Antibody replacements at the surface of twinfilin-1

The target is an ADF-H domain of Saccharomyces cerevisiae twinfilin-1: PLSLTFRVNSEKPINEILDSEGKNLIIFQIDPSNETIQIVQSDTCPSVDELYIDLPGPSYTIFRQGDSSFFIYSCPSGSKVKDRMIYASNKNGFINYLKNDQKIAFSKVVEIGDFVELDKSLLMATNK

The starting antibody Fv, its heavy (HC) and light (LC) chains each numbered sequentially, is: VH: EVQLVQSGAEVKKPGESLKISCKGSGYDFIFALYGWVRQMPGKGLEWMGIILPVDSDARYSPSFQGQVTISADKSITTAYLQWSSLKASDTAMYYCARIDEDTGDIYWGQGTLVTVSS VL: DIVMTQTPLSSPVTLGQPASISCRSSQSLLNLDGNSDLSWLQQRPGQPPRLLIYDATNRASGVPDRFSGSGAGTDFTLKISRVEAEDVGVYYCMQDYTTSHTFGGGTKVEIK

The two are predicted to dock like this:
Amino acid sequence: PLSLTFRVNSEKPINEILDSEGKNLIIFQIDPSNETIQIVQSDTCPSVDELYIDLPGPSYTIFRQGDSSFFIYSCPSGSKVKDRMIYASNKNGFINYLKNDQKIAFSKVVEIGDFVELDKSLLMATNK
Amino acid sequence: EVQLVQSGAEVKKPGESLKISCKGSGYDFIFALYGWVRQMPGKGLEWMGIILPVDSDARYSPSFQGQVTISADKSITTAYLQWSSLKASDTAMYYCARIDEDTGDIYWGQGTLVTVSS
Amino acid sequence: DIVMTQTPLSSPVTLGQPASISCRSSQSLLNLDGNSDLSWLQQRPGQPPRLLIYDATNRASGVPDRFSGSGAGTDFTLKISRVEAEDVGVYYCMQDYTTSHTFGGGTKVEIK
Repeated sequence: PLSLTFRVNSEKPINEILDSEGKNLIIFQIDPSNETIQIVQSDTCPSVDELYIDLPGPSYTIFRQGDSSFFIYSCPSGSKVKDRMIYASNKNGFINYLKNDQKIAFSKVVEIGDFVELDKSLLMATNK
Repeated sequence: EVQLVQSGAEVKKPGESLKISCKGSGYDFIFALYGWVRQMPGKGLEWMGIILPVDSDARYSPSFQGQVTISADKSITTAYLQWSSLKASDTAMYYCARIDEDTGDIYWGQGTLVTVSS
Repeated sequence: DIVMTQTPLSSPVTLGQPASISCRSSQSLLNLDGNSDLSWLQQRPGQPPRLLIYDATNRASGVPDRFSGSGAGTDFTLKISRVEAEDVGVYYCMQDYTTSHTFGGGTKVEIK
């Protein structure tokens, strides 16, 4: 059973940021002290080649290219054990929340360590 | 001050079940990382596994996977180590530990001696 | 699992003289903050373990300054500058870099 343990703390609906504000990149981190999943960055990334995330720990990322949406779970080597456990446990619940509450379905879910490990061919649109 | 108080010594026979406890006080139990450590008589320390009580996620060292259950009860701020069927080789001292990754501190319980003999 | 190799296994020391304990990990313990996830523990006879050093170099509260830790990445050292009778016991290095924490084999410090 996959359920969201933490509240999503966002002033705007996530689908509004993506659809109405023209953002195609949203990065989230978990704040265990407040039991929230928070947006730490939202941006417009012009191409897959310019996609880069340099955060001091695990993160969840929505990246949109064309009509396809991708979920990227990054868990860098050297992350705190508590953070690795929390992000692993909450990943599927957060994906379900995005799908069911925010109507964001993902073409692919990509799991990586450091962002330099990302095989950008995995982010190709699969609109077939 | 963080304190970990473990349940008392146990004398058991092979095949019996056992659940020992580690109760925390004076801190925020559900957001701390807890672990259990075995010390067989005359031997060194061995990590058995860890748990994060906020979501009850437990991880085990390979030699202990499937041999024990680590759990937590958030309502009474207690972590547990549990055997469904004890063996004589389970005779050991068992310590609980709390690891505060943000400060680097590690707090230790006083230990629970488990003796399993025919 | 990360293998932690401690040397020596036994360190008999004359009172007042220094002791040095080495710990090597099978992979780097360097975390994203730039610290190494390496702790040193002391276990006196009949007692639970006690934290001495965290993040490879930082003394825990209440630990005398004759204890010092050094090293980073894969090679670490615990030094006792002047061994006292109360320092008798077994010393362990420990990594918490992964969810599968591991200890070194221990070093027994004793007075000769």

All structures and binding effects described here are computed, not measured in a laboratory.

Would HC Asp57Tyr/LC Thr99Val disrupt binding to the target? No, predicted binding looks undisturbed. LC Val99 rests against the target's Val81 and Met85 just as the similarly shaped threonine does, while HC Tyr57 only grazes Met85, where the aspartate sits closer. The starting design remains the template, the best design so far and the basis for the next mutant.

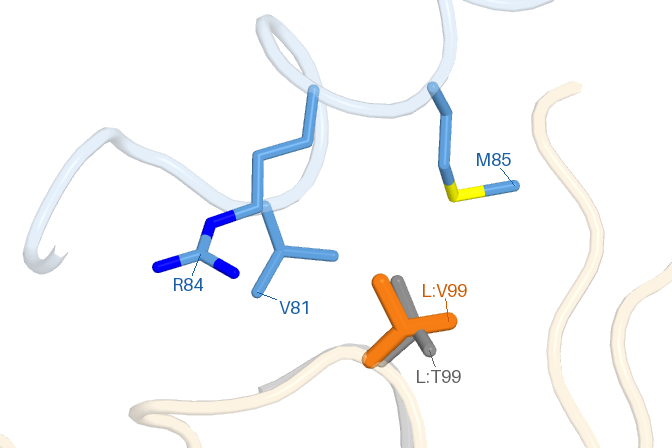
LC Thr99Val with target Val81, Arg84 and Met85, showing the old side chain in gray, the new in orange and the target in blue. The close-ups each come from a single predicted structure, whose polar contacts are dashed; some don't hold up in repeat predictions, and the text doesn't count them.

How would you characterise the impact of HC Ile30Lys on the bound state? The modelled bound state is slightly stabilised. Isoleucine has no lasting contact with the target, whereas the long, positively charged lysine forms a salt bridge with target Glu35, which may help a little. HC Lys30 joins the template.

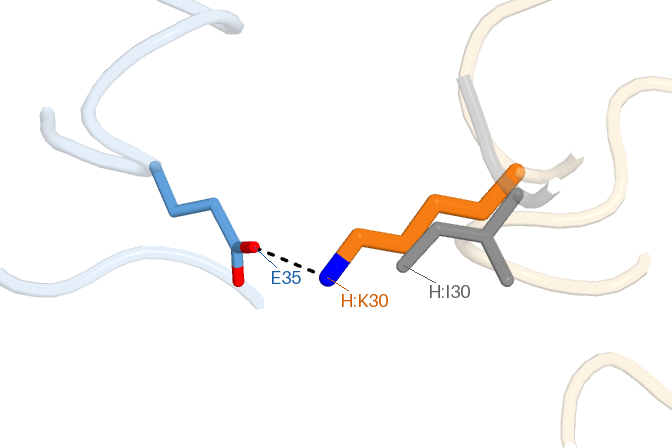
HC Ile30Lys with target Glu35.

If we make HC Lys30His, do we lose affinity? No, predicted affinity is kept. Histidine gives up the salt bridge to target Glu35, while HC Asp55 picks up a hydrogen bond to target Asn90. The bridge seems to be worth little, and the template is unchanged.

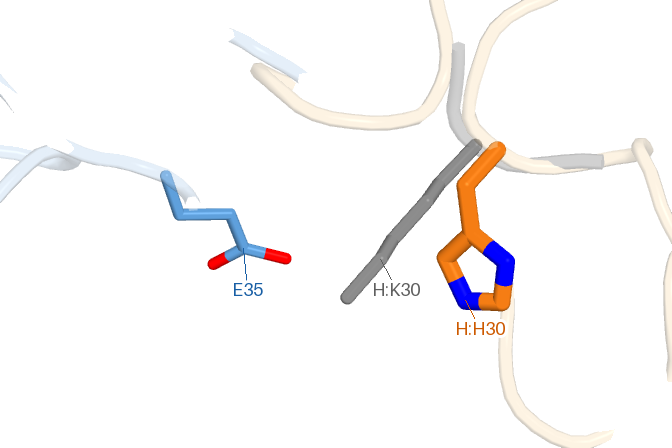
HC Lys30His with target Glu35.

Would HC Asp105Ser/LC Asp33Arg disrupt binding? No, it is predicted to enhance binding, and both replacements are carried forward. HC position 105 makes no consistent target contact before or after. LC Arg33 lies against target Lys80, which the aspartate only brushes. Bringing positive charges together is hardly an obvious benefit, so the contacts do not explain the gain, and neither replacement can take sole credit.

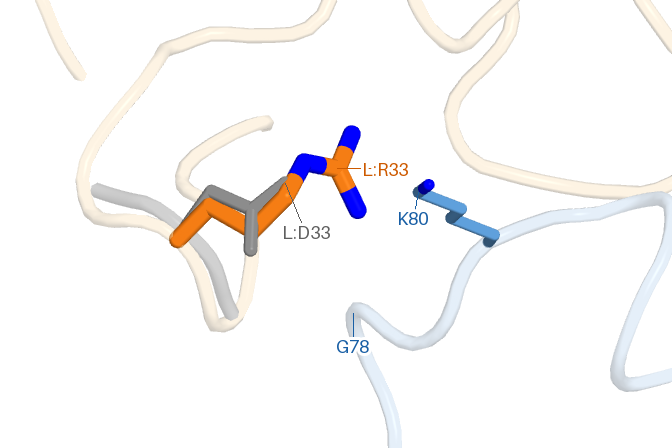
LC Asp33Arg with target Gly78 and Lys80.

What does HC Asp55Ile/LC Asp96Pro do to the bound state? It is slightly stabilised in the model, and this mutant becomes the template. HC Asp55 touches target Ile86 and hydrogen bonds to Ser89; isoleucine trades that bond for packing across Met85, Ile86 and Ser89, plausibly a better match for this largely nonpolar stretch of helix. LC position 96 only skims target Val81 either way, but neighbouring LC Tyr97 gains a backbone hydrogen bond to target Arg84, so either replacement could contribute.

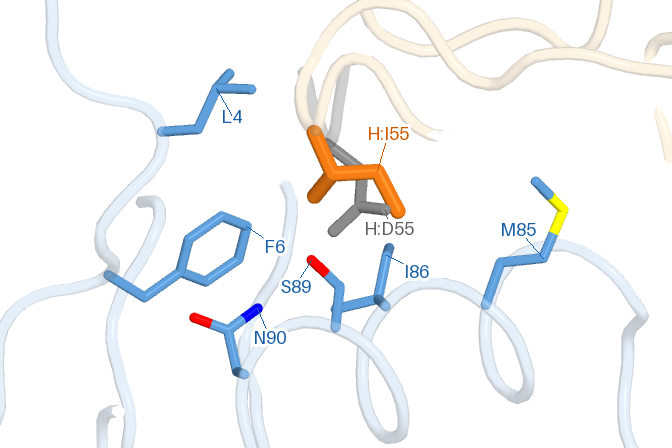
HC Asp55Ile with target Phe6, Met85, Ile86 and Ser89.

Does HC Ile50Leu cost us affinity? No, computed affinity holds. Both isomers press against target Met85, suggesting that either hydrophobic shape will serve. Some packing elsewhere slips without evident cost, and the template keeps isoleucine.

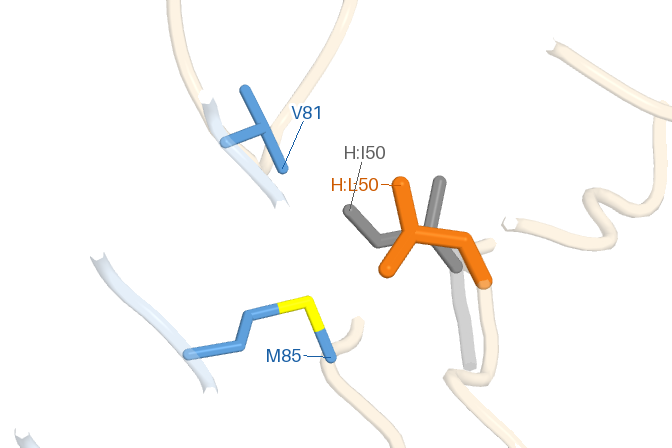
HC Ile50Leu with target Val81 and Met85.

Would HC Lys30Ser disrupt binding to the target? No, binding looks undisturbed in the prediction. The short serine loses the salt bridge to target Glu35 and finds no stable partner, again suggesting that the bridge is a marginal benefit. Lysine stays in the template.

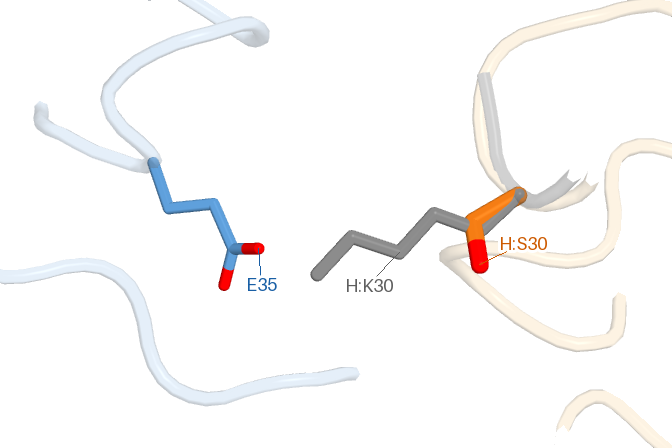
HC Lys30Ser with target Glu35.

How does HC Arg59Ile/LC Tyr97Gln affect the bound state? The modelled complex is destabilised, so the template stands. HC position 59 contacts target Met85 with either side chain. LC Gln97 keeps the backbone hydrogen bond to target Arg84, but loses tyrosine's packing against target Gly78 and its hydrogen bond to that residue's backbone. Glycine leaves room for a ring to approach closely, so losing this fit is a plausible cause, though the replacements are not tested separately.

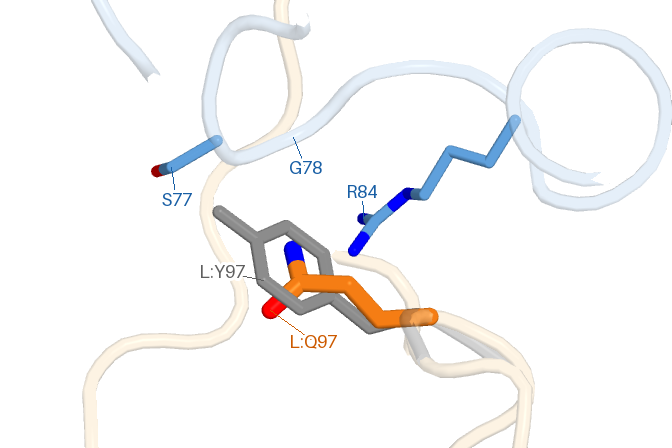
LC Tyr97Gln with target Ser77, Gly78 and Arg84.

If we make LC Arg33Ser, do we lose affinity? No, affinity is expected to hold. Serine gives up packing against target Lys80 but also removes a positive charge from beside it, and these effects may cancel. Arginine remains in the template, although it appears dispensable.

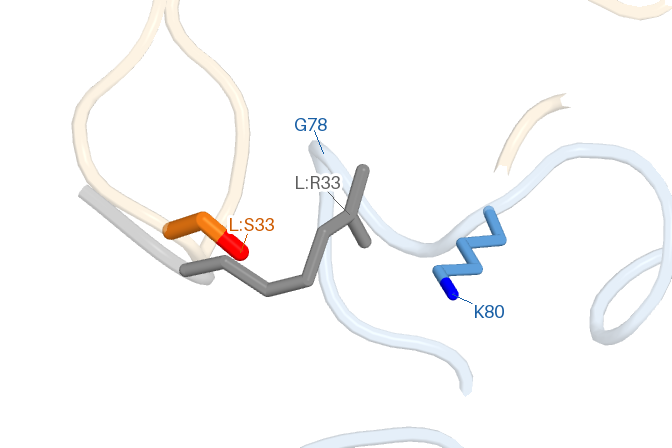
LC Arg33Ser with target Gly78 and Lys80.

Would HC Phe31Gln disrupt binding? No, it enhances predicted binding. Phenylalanine lies against target Pro32, Ser33 and Glu35. Glutamine exchanges that packing for hydrogen bonds to the Pro32 backbone and to target Lys82, while preserving the existing backbone bond to Lys82. This polar patch seems to prefer a side chain that can hydrogen bond, and HC Gln31 enters the template.

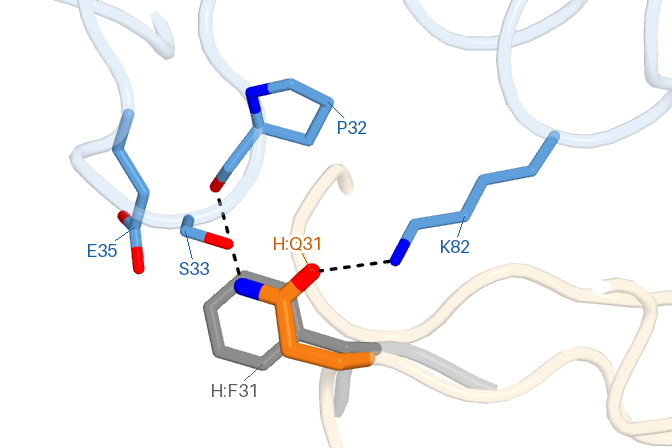
HC Phe31Gln with target Pro32, Ser33, Glu35 and Lys82.

How would you characterise the impact of HC Gln31Tyr/HC Ile55Val on the bound state? Its computed stability is essentially unaltered. Tyrosine loses glutamine's hydrogen bonds but meets target Glu35 and hydrogen bonds there instead, which may compensate. The smaller valine keeps target Ile86 and Ser89 within reach while letting go of Phe6 and Met85. Neither replacement is carried forward.

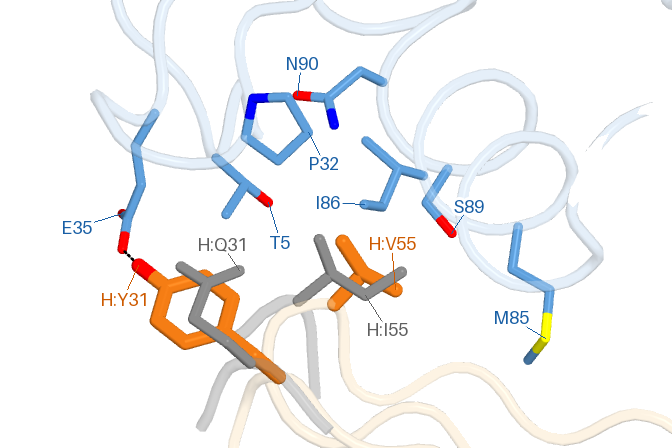
HC Gln31Tyr/HC Ile55Val with target Pro32, Glu35, Met85, Ile86 and Ser89.

Do we lose affinity with LC Leu32Tyr/LC Arg33Tyr? No, predicted affinity is kept. LC Tyr32 preserves leucine's contact with target Pro76 and its backbone bond to Gly78, but swaps packing at Gly78 and Ser79 for Pro56 and a hydrogen bond to the Leu55 backbone. LC Tyr33 still touches target Lys80 and bonds to the Pro56 backbone. The wider reach brings no clear advantage, and the template stays.

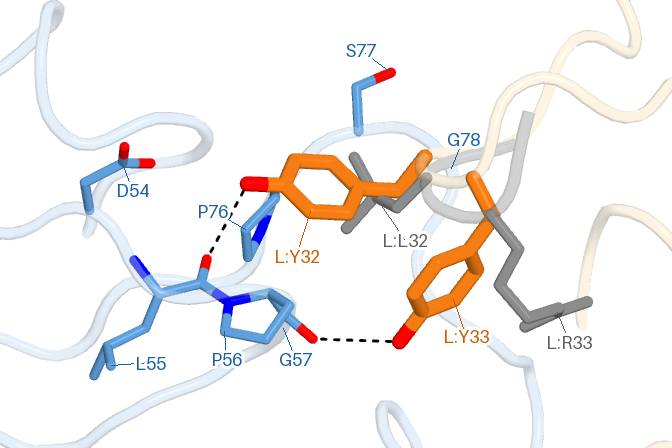
LC Leu32Tyr/LC Arg33Tyr with target Leu55, Pro56, Pro76 and Gly78.

Would HC Ile50Leu disrupt binding now that the template carries HC Gln31? No, modelled binding again looks undisturbed. Leucine simply takes over isoleucine's nonpolar contact with target Met85, and isoleucine is retained.

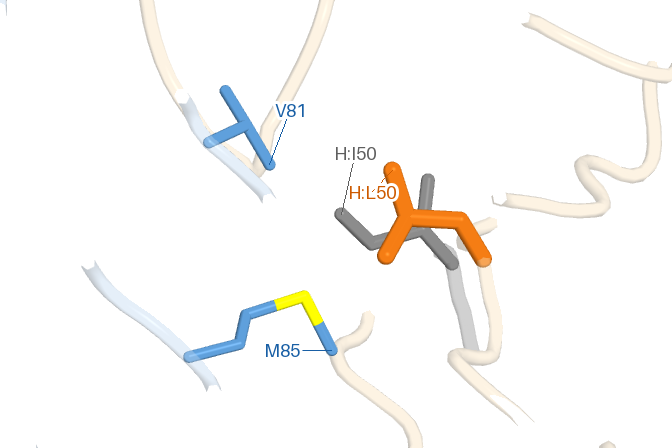
HC Ile50Leu with target Val81 and Met85.

What is the impact of LC Arg33Asp on the bound state? Its predicted stability is about the same. Aspartate turns a pairing of like charges into a salt bridge with target Lys80, but HC Asp102 loses its own bridge to that lysine. Lys80 apparently just changes partners, and the template is left alone.

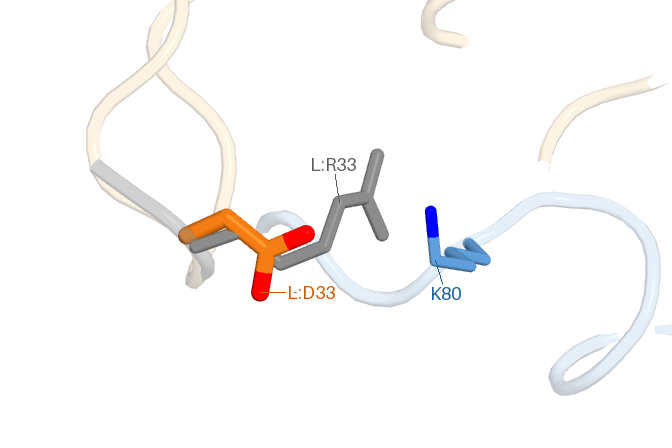
LC Arg33Asp with target Lys80.

If we make HC Ile55Met/LC Tyr97Val, do we lose affinity? Yes, predicted affinity falls, and the mutant is set aside. Methionine covers much the same target surface as isoleucine, exchanging Met85 for Leu4. LC Val97 makes a backbone hydrogen bond to target Arg84 but lacks tyrosine's packing and hydrogen bond at Gly78. This echoes the mutant containing LC Gln97 and points toward the tyrosine, although neither mutant isolates it.

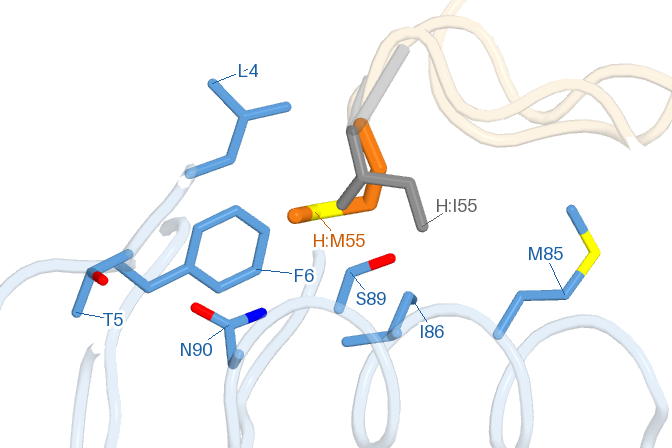
HC Ile55Met with target Leu4, Phe6, Met85, Ile86 and Ser89.

Would HC Leu52Asp/HC Asp57Phe disrupt binding to the target? Yes, predicted binding is severely disrupted. HC Leu52 nestles against target Lys82, Met85 and Ile86, whereas aspartate keeps only Lys82, forming a salt bridge. HC Phe57 sits closer to target Met85 and Ser89 than its predecessor, but HC Gln31 loses its hydrogen bonds to Pro32 and Lys82. Putting a charge against a hydrophobic patch and unsettling those bonds probably outweighs the gains. The template is unchanged.

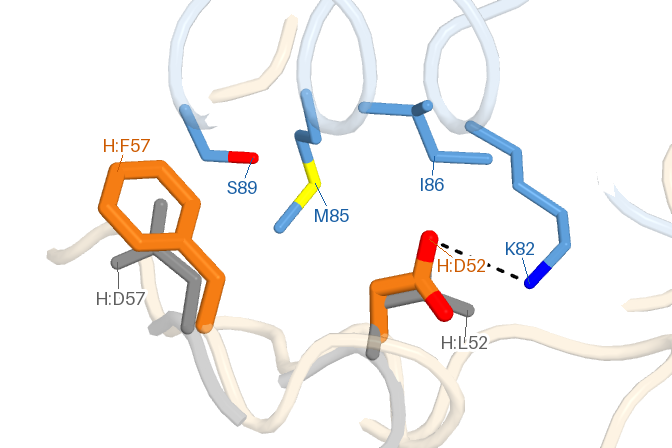
HC Leu52Asp/HC Asp57Phe with target Lys82, Met85, Ile86 and Ser89.

How does HC Ile55Tyr/LC Thr99Val affect the bound state? It is strongly destabilised in the model, and neither replacement is kept. Both positions lose target Met85, and LC Val99 only grazes Val81 and Arg84. The HC Lys30 salt bridge and the HC Gln31 side-chain hydrogen bonds also disappear. Since LC Thr99Val is tolerated in an earlier mutant, the bulky tyrosine may be shifting the interface, but the backgrounds differ and the cause is uncertain.

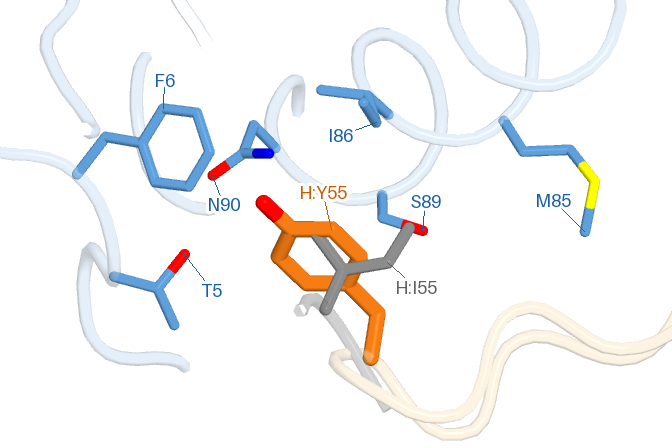
HC Ile55Tyr with target Phe6, Met85, Ile86 and Ser89.

The best design of the series carries HC Ile30Lys/Phe31Gln/Asp55Ile/Asp105Ser and LC Asp33Arg/Asp96Pro, and is predicted to bind far better than the start: VH: EVQLVQSGAEVKKPGESLKISCKGSGYDFKQALYGWVRQMPGKGLEWMGIILPVISDARYSPSFQGQVTISADKSITTAYLQWSSLKASDTAMYYCARIDEDTGSIYWGQGTLVTVSS VL: DIVMTQTPLSSPVTLGQPASISCRSSQSLLNLRGNSDLSWLQQRPGQPPRLLIYDATNRASGVPDRFSGSGAGTDFTLKISRVEAEDVGVYYCMQPYTTSHTFGGGTKVEIK

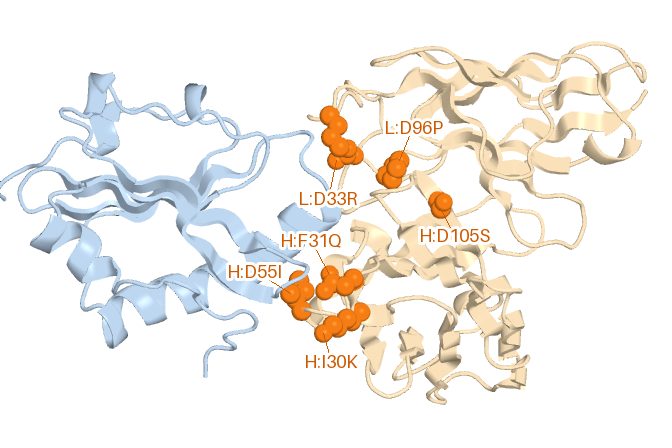
The final complex, with the target in pale blue, the binder in pale orange and side chains that differ from the start as orange spheres.

So what does this target want from a binder? Over its helical Val81, Met85 and Ile86, the predictions favour medium-sized aliphatic side chains: HC Leu33, Leu52 and Ile55, with isoleucine or leucine at HC position 50. Beside target Pro32, Glu35 and Lys82, they favour a hydrogen-bonding residue such as glutamine at HC position 31, while HC Lys30 is a small bonus at most.

Around target Gly78, the favoured designs keep LC Tyr97 and a backbone hydrogen bond from LC position 32. HC Glu101 bonds to the backbone of target Val81 and Lys82, and HC Asp102 pairs with Lys80, though neither is varied here. LC position 33 accepts either charge or none.

The predictions argue against a negative charge at HC position 52, a large ring at HC position 55 and the removal of LC Tyr97, with the caution that each warning rests on paired replacements.